Edits to a minibinder against a RelE/ParE family toxin

The target is a type II toxin-antitoxin system RelE/ParE family toxin from Pseudonocardiales.

Target sequence: MYRVVTYPEASDQIDELPPHLLGDYARALDVLAAAPWDGPPHNANNPDAEVRRWLFGPLGVGQVLYLVLEREREVHVLRVVWLELPDD

Starting binder sequence: SNEEEIKKEIKKLVKEVLRILKEYKRVLEALKDNSRNIQYMRKQVKLLIKKVIKWGKKGKFTIKLLKKMIEVFEDGLEMAKDIKKNE

Predicted complex (target, then binder):
Amino acid sequence: MYRVVTYPEASDQIDELPPHLLGDYARALDVLAAAPWDGPPHNANNPDAEVRRWLFGPLGVGQVLYLVLEREREVHVLRVVWLELPDD
Amino acid sequence: SNEEEIKKEIKKLVKEVLRILKEYKRVLEALKDNSRNIQYMRKQVKLLIKKVIKWGKKGKFTIKLLKKMIEVFEDGLEMAKDIKKNE
Repeated sequence: MYRVVTYPEASDQIDELPPHLLGDYARALDVLAAAPWDGPPHNANNPDAEVRRWLFGPLGVGQVLYLVLEREREVHVLRVVWLELPDD
Repeated sequence: SNEEEIKKEIKKLVKEVLRILKEYKRVLEALKDNSRNIQYMRKQVKLLIKKVIKWGKKGKFTIKLLKKMIEVFEDGLEMAKDIKKNE
């Protein structure tokens, strides 16, 4: 298990996370803590190439942006962002 | 005034969102990866294409939202392409 370290910016974002995404977010963190290298491949077009992304919620509207510090056995959560789509 | 220009921009951006989602769908469907997350994404992108068309007809979009959708879905598409490249 990797220890999850949440940065202040991400903590502020998590505090604003819509209730309907909270369960999906919690499940995403469980997967990251267990196997952070099994997440999506590195985005080659991202200038911050070491930042990894994990999608959560319906349509992957939520993203956890994180780093893996393998020597420390830590996952550092940098940002949590999401898209709010219209109602039907 | 600007109302007609805003409507034209919204129509343009909706077409761009649909183009990105259709490409996203194509790449997801071509993956050898059949994990639960990928299968979920395949189902969701199909539904989203239908919803974007419906929301576009109902005038549900702003320029700000559409630009954010493009950013988010382009990131997802690039992730799917990276998965495919590494298979």

All structures and outcomes described here are computed predictions, not measurements.

The first candidate carries Y40F in the binder's second helix, where Tyr40 hydrogen-bonds to the backbone of target Gly57. The edit is predicted to boost binding greatly, and this design becomes the parent, the basis for further edits. Phe40 lies against target Leu55, Phe56 and Gly60, a largely nonpolar patch that probably suits a ring without a hydroxyl.

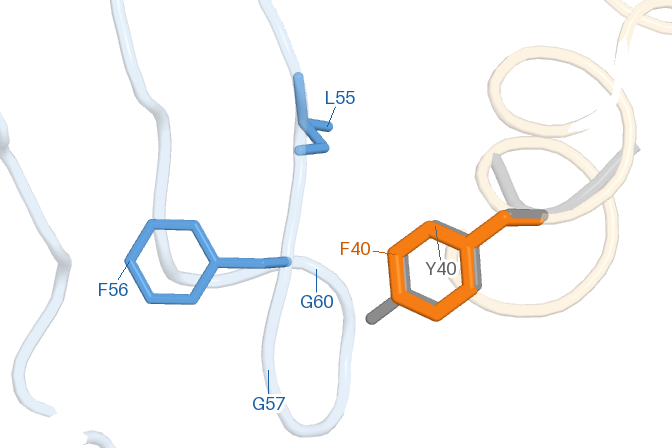
Y40F, with the old binder overlaid on the new pose, shows the old side chain in gray, the new in orange and target Leu55, Phe56, Gly57 and Gly60 in blue. Throughout, dashed lines are the polar contacts of just the one model drawn; a bond that most other predictions lack is treated as absent in the text.

N86L replaces a third-helix asparagine that grazes target Ala44 and Asn45. Predicted binding diminishes, so the parent stays. Leu86 finds no lasting contact, although binder Lys51 now meets target Asp88. A polar side chain may better suit this end of the helix.

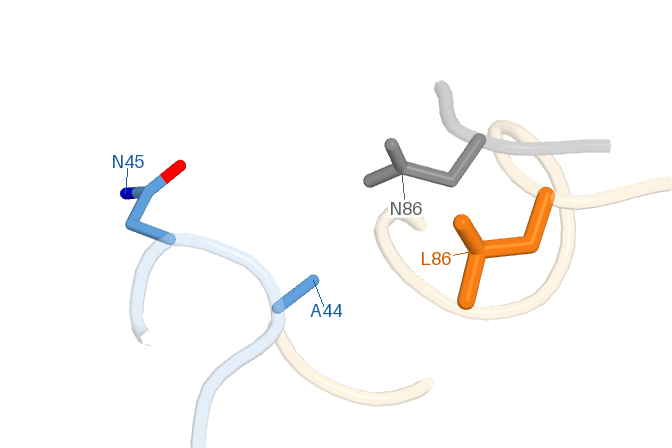
N86L is shown beside target Ala44 and Asn45.

N37Q lengthens a second-helix residue that touches target Trp54 and hydrogen-bonds to the backbone of target Leu55. The edit is predicted to boost binding and is carried forward. Gln37 keeps both interactions and adds packing against target Pro40 and Leu55, while binder Gln44 loses contact with target Gly60. The extra methylene likely covers more nonpolar surface without sacrificing the hydrogen bond.

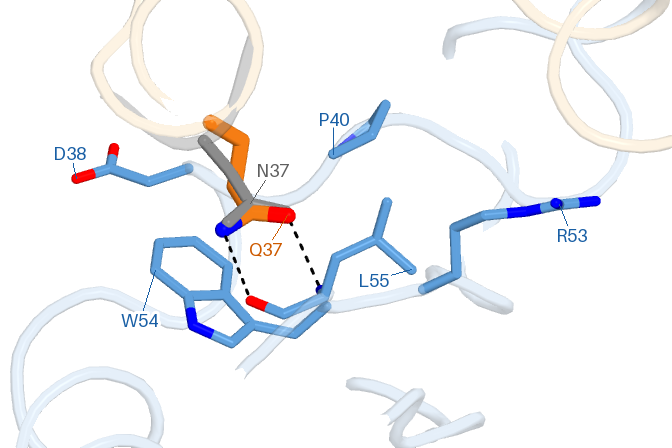
N37Q is shown with target Asp38, Pro40, Arg53, Trp54 and Leu55.

E78Q neutralizes a third-helix glutamate that has no stable contact with the target. Predicted binding is essentially unchanged, and the edit is not kept. Gln78 also stays clear of the target, which probably explains the indifference, though binder Lys51 picks up a contact with target Asp88.

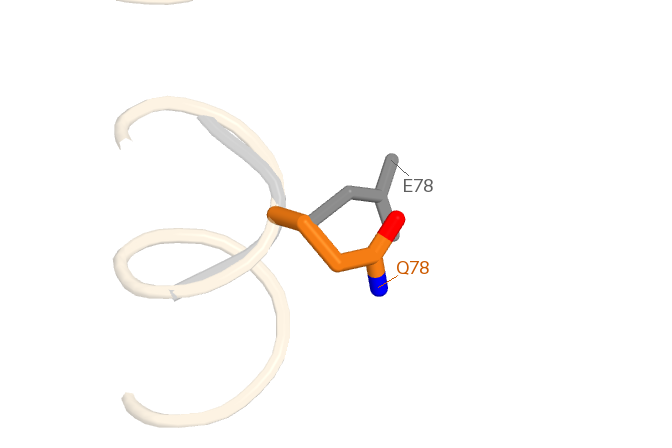
E78Q is shown with no target residue close enough to draw.

In D82N, the edited residue is a third-helix aspartate resting against target Ala44. The candidate is predicted to bind about as well as the parent, which is retained. Asn82 makes the same contact, suggesting that it does not depend on charge.

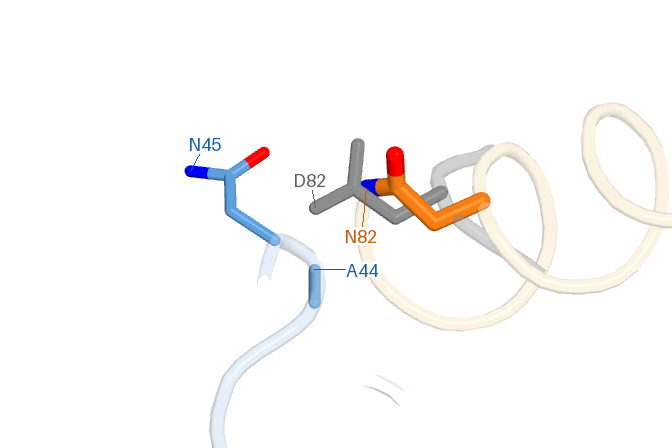
D82N appears next to target Ala44 and Asn45.

F40W enlarges the binder ring that sits on target Leu55, Phe56 and Gly60. It is predicted to diminish binding sharply and is discarded. Trp40 touches the same residues and binder Leu47 reaches target Leu59, but binder Asn86 loses a hydrogen bond to the backbone of target Ala44. The bulkier ring may shift the binder, though the contacts do not explain so large a loss.

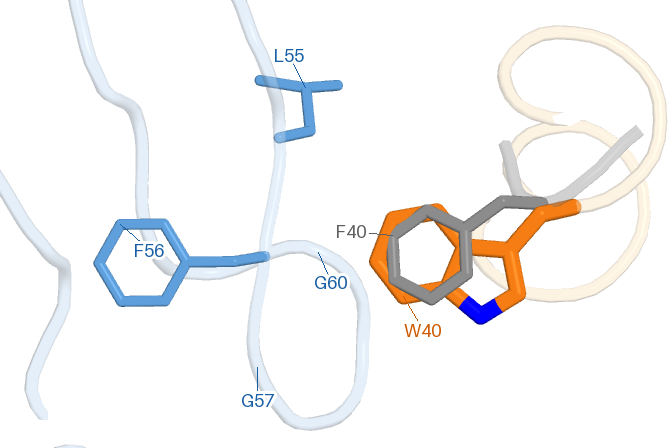
F40W is shown against target Leu55, Phe56, Gly57 and Gly60.

F40H puts a smaller, polar ring in place of the same phenylalanine. Predicted binding diminishes greatly, and Phe40 stays. His40 makes no lasting contact, binder Gln37 loses its hold on target Leu55, and binder Lys51 leaves target Leu59, although binder Ile83 gains target Pro41. With tyrosine, tryptophan and histidine all faring much worse, the site appears to favor a wholly nonpolar ring of phenylalanine's size.

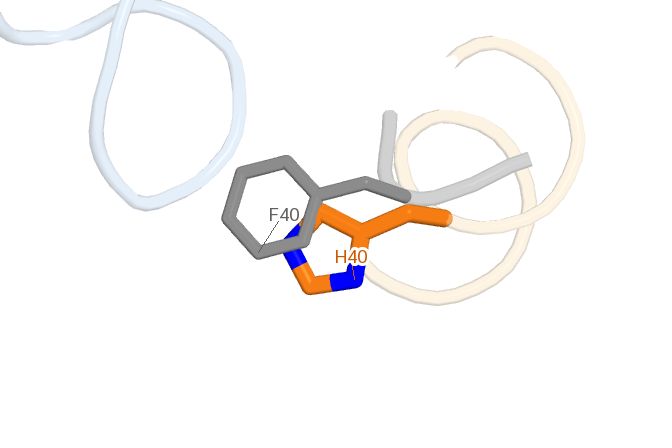
F40H is shown with the old binder overlaid on the new pose and no target residue near enough to draw.

The next candidate combines L48H/K54R/V72Y. In the second helix, Leu48 touches target Leu59 and Lys54 has no stable partner, while third-helix Val72 touches target Leu83. Together the edits are predicted to boost binding, and all three enter the parent. His48 hydrogen-bonds to the backbone of target Leu59 and packs against that residue and target Leu85. Tyr72 hydrogen-bonds to the backbone of target Gly60 and Val61 and lies against target Gln63 and Leu83, whereas Arg54 remains unengaged. Binder Met41, Gln44 and Leu47 gain contacts, while binder Phe40 loses target Phe56 and binder Asn86 its bond to target Ala44. Fuller coverage of the target loop around Leu59 is a plausible cause, but no single edit can be credited.

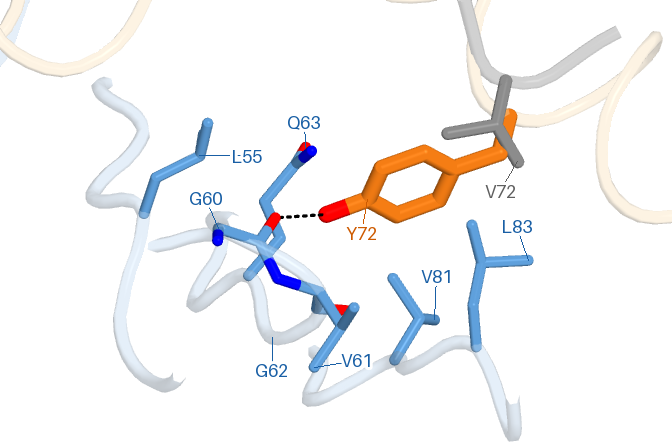
V72Y is shown among target Gly60, Val61, Gln63 and Leu83.

M41E introduces an acid in the second helix, where Met41 rests on target Pro40 and Leu55. The edit is predicted to diminish binding and is dropped. Of those two contacts, Glu41 keeps only Leu55. Other losses include the salt bridge from binder Asp75 to target Arg53 and the hydrogen bond from binder Asp82 to target Asn45. A carboxylate is probably a poor match for this nonpolar surface.

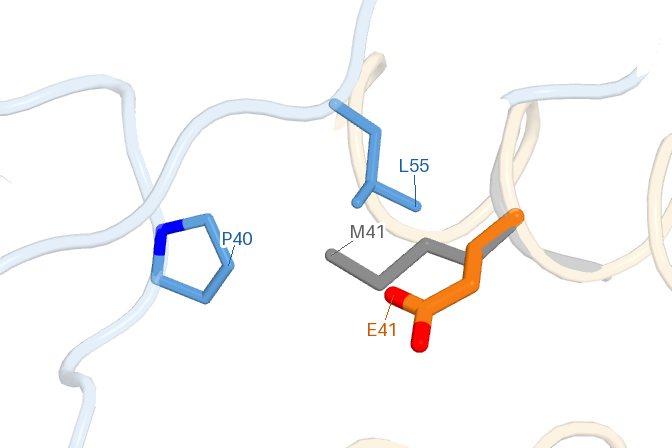
M41E appears beside target Pro40 and Leu55.

W55Y/F73R/M79R alters three interface residues. Second-helix Trp55 lies on target Leu85 and Pro86 and hydrogen-bonds to target Asp88 and the Asp87 backbone. In the third helix, Phe73 touches target Leu83, and Met79 touches target Pro40 and Arg53. The combination greatly diminishes predicted binding, so the parent stands. Tyr55 retains only target Pro86, Arg73 switches to target Leu59 and bonds to its backbone, and Arg79 stays on target Pro40 but brings a positive charge close to target Arg53. Lost packing and charge repulsion may both contribute, in proportions that cannot be separated.

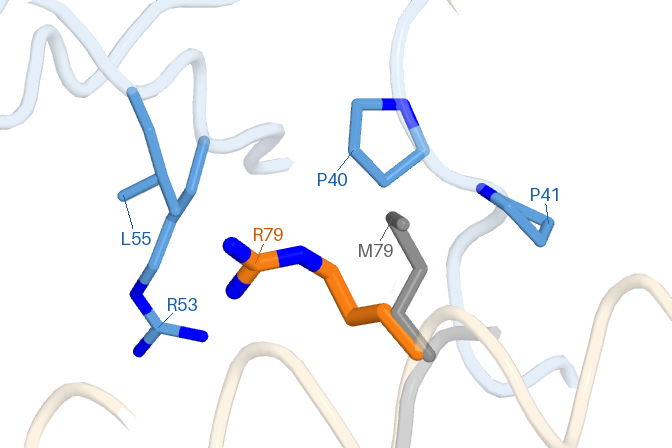
M79R is shown with target Pro40, Pro41, Arg53 and Leu55, with the old binder overlaid on the new pose.

F40W/K58Q/F73Y changes binder Phe40, now on target Leu55 and Gly60; second-helix Lys58, which brushes target Asp88; and binder Phe73, on target Leu83. This set is predicted to diminish binding steeply and is not adopted. Trp40 adds target Phe56, Gln58 has no lasting partner and Tyr73 keeps target Leu83. Binder Tyr72 gains contacts, but binder Gln37, Met41 and Gln44 all lose some packing. Trp40 is the likeliest cause, given its effect alone in an earlier parent.

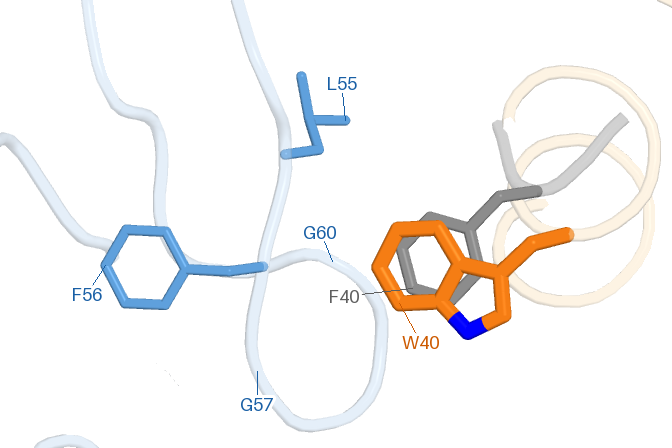
The F40W edit of this candidate is shown with target Leu55, Phe56, Gly57 and Gly60.

D75P replaces the third-helix aspartate that forms a salt bridge with target Arg53. Predicted binding is much diminished, and Asp75 is kept. Pro75 touches target Leu55 instead and binder Tyr72 packs more widely, but binder His48, Phe61 and Met79 lose target Leu85, Pro86 and Pro40, respectively. Besides removing the charge pair, proline probably distorts the helix.

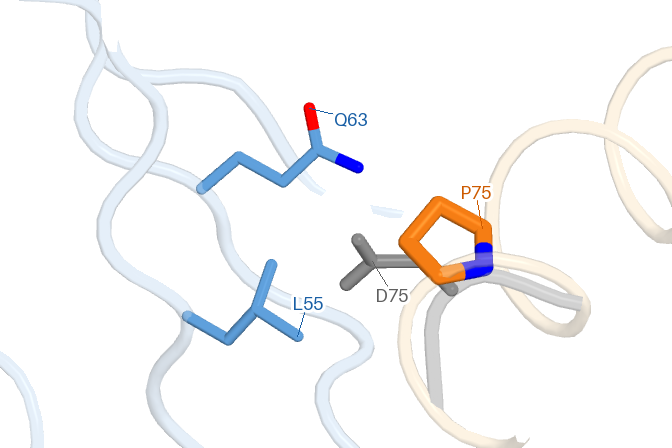
D75P is shown near target Leu55 and Gln63.

Y72F removes the hydroxyl from binder Tyr72, which bonds to the backbone of target Gly60 and Val61 and touches target Gln63 and Leu83. Predicted binding holds about level, and the parent keeps tyrosine. Phe72 lacks those bonds but packs against target Val61 and Leu83, and binder Asp75 gains a backbone hydrogen bond with target Arg53. The ring thus seems to matter more than its hydroxyl.

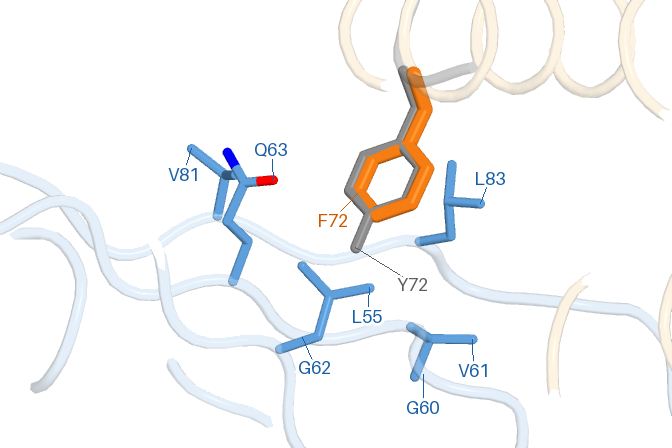
Y72F appears among target Gly60, Val61, Gln63 and Leu83.

V17L enlarges a first-helix residue with no stable target contact. The edit leaves predicted binding about the same and is not carried forward. Leu17 is likewise outside the interface, where a conservative change is presumably easy to accommodate.

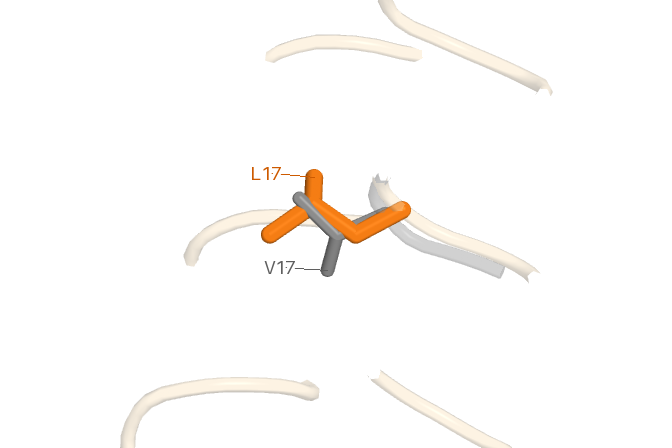
V17L is shown without target residues, as none lies close enough.

Q37P edits the binder glutamine that spans target Pro40, Trp54 and Leu55 and bonds to the Leu55 backbone. Binding is predicted to diminish, so Gln37 remains. Pro37 still meets target Pro40 and Trp54 but loses Leu55 entirely, likely because proline is short and cannot donate a hydrogen bond.

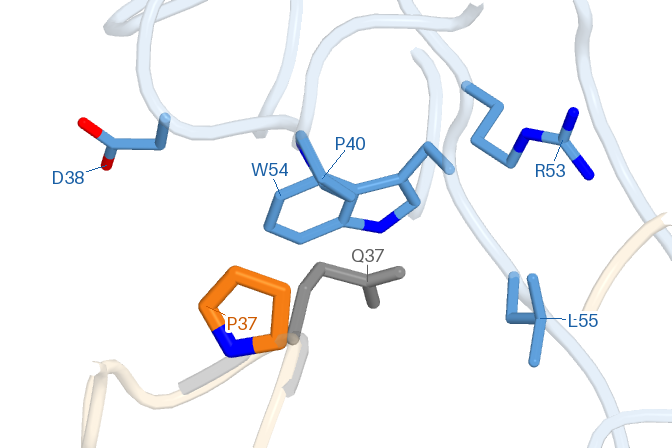
Q37P is shown with target Asp38, Pro40, Arg53, Trp54 and Leu55.

N86W places a large aromatic group where binder Asn86 now hydrogen-bonds to target Asn45. The edit is predicted to diminish binding greatly and is set aside. Trp86 lies against target Asn45 and Asn46 without that bond, and binder Asp82 loses both its bond and its packing with target Asn45. As with leucine, a hydrophobic side chain seems ill suited to this polar site, and the bulk may add to the disruption.

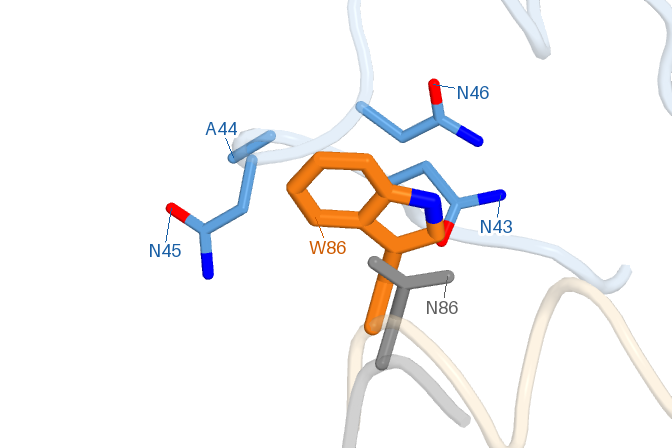
N86W appears beside target Asn43, Ala44, Asn45 and Asn46.

L65N substitutes an amide for a third-helix leucine that rests on target Pro86. This diminishes predicted binding, leaving the parent in place. Asn65 only skims target Glu84 and Pro86, suggesting that the proline ring is better served by a nonpolar neighbor.

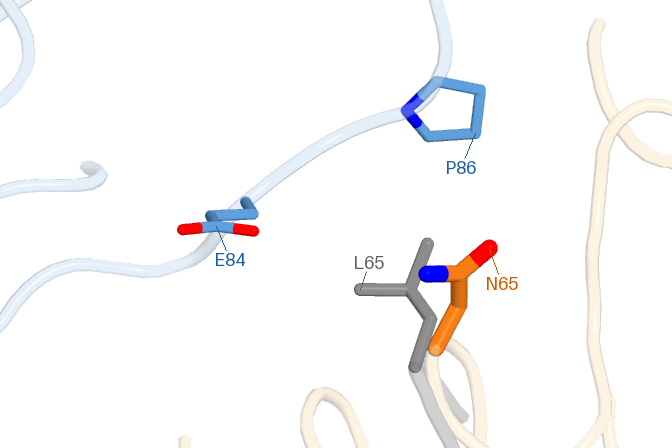
L65N is shown next to target Glu84 and Pro86.

The best design overall carries N37Q/Y40F/L48H/K54R/V72Y. These edits are predicted to boost binding greatly over the starting design, and the interface is modelled with confidence.

Final binder sequence: SNEEEIKKEIKKLVKEVLRILKEYKRVLEALKDNSRQIQFMRKQVKLHIKKVIRWGKKGKFTIKLLKKMIEYFEDGLEMAKDIKKNE

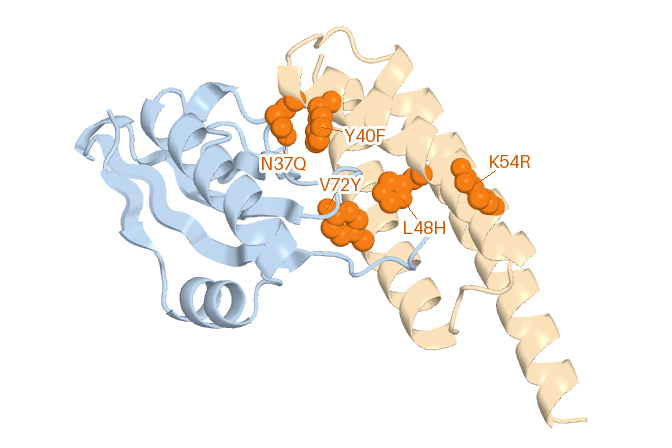
The final complex has the target in pale blue, the binder in pale orange and the side chains changed by N37Q/Y40F/L48H/K54R/V72Y as orange spheres.

The predictions favor a binder whose second and third helices cover the target's nonpolar patches and hydrogen-bond to the backbone beside them. Around target Pro40 and Leu55, they prefer phenylalanine at binder position 40, glutamine at 37 and a nonpolar residue such as methionine at 41. Near target Leu59 and Leu83, they favor binder His48 with an aromatic ring at 72, either tyrosine or phenylalanine, although the benefit of each position was not isolated. Binder Trp55, Leu65 and Phe73 supply hydrophobic cover for the target stretch from Leu83 to Pro86, with only the leucine tested alone. Polar partners complete the interface: binder Asp75 for target Arg53, and binder Asp82 and Asn86 for target Asn45.

On the binder, the predictions disfavor larger or more polar rings at 40, an acid at 41, proline at 37 or 75, asparagine at 65, hydrophobic residues at 86 and possibly a positive charge at 79. Conservative edits at 17, 78 and 82 make little predicted difference.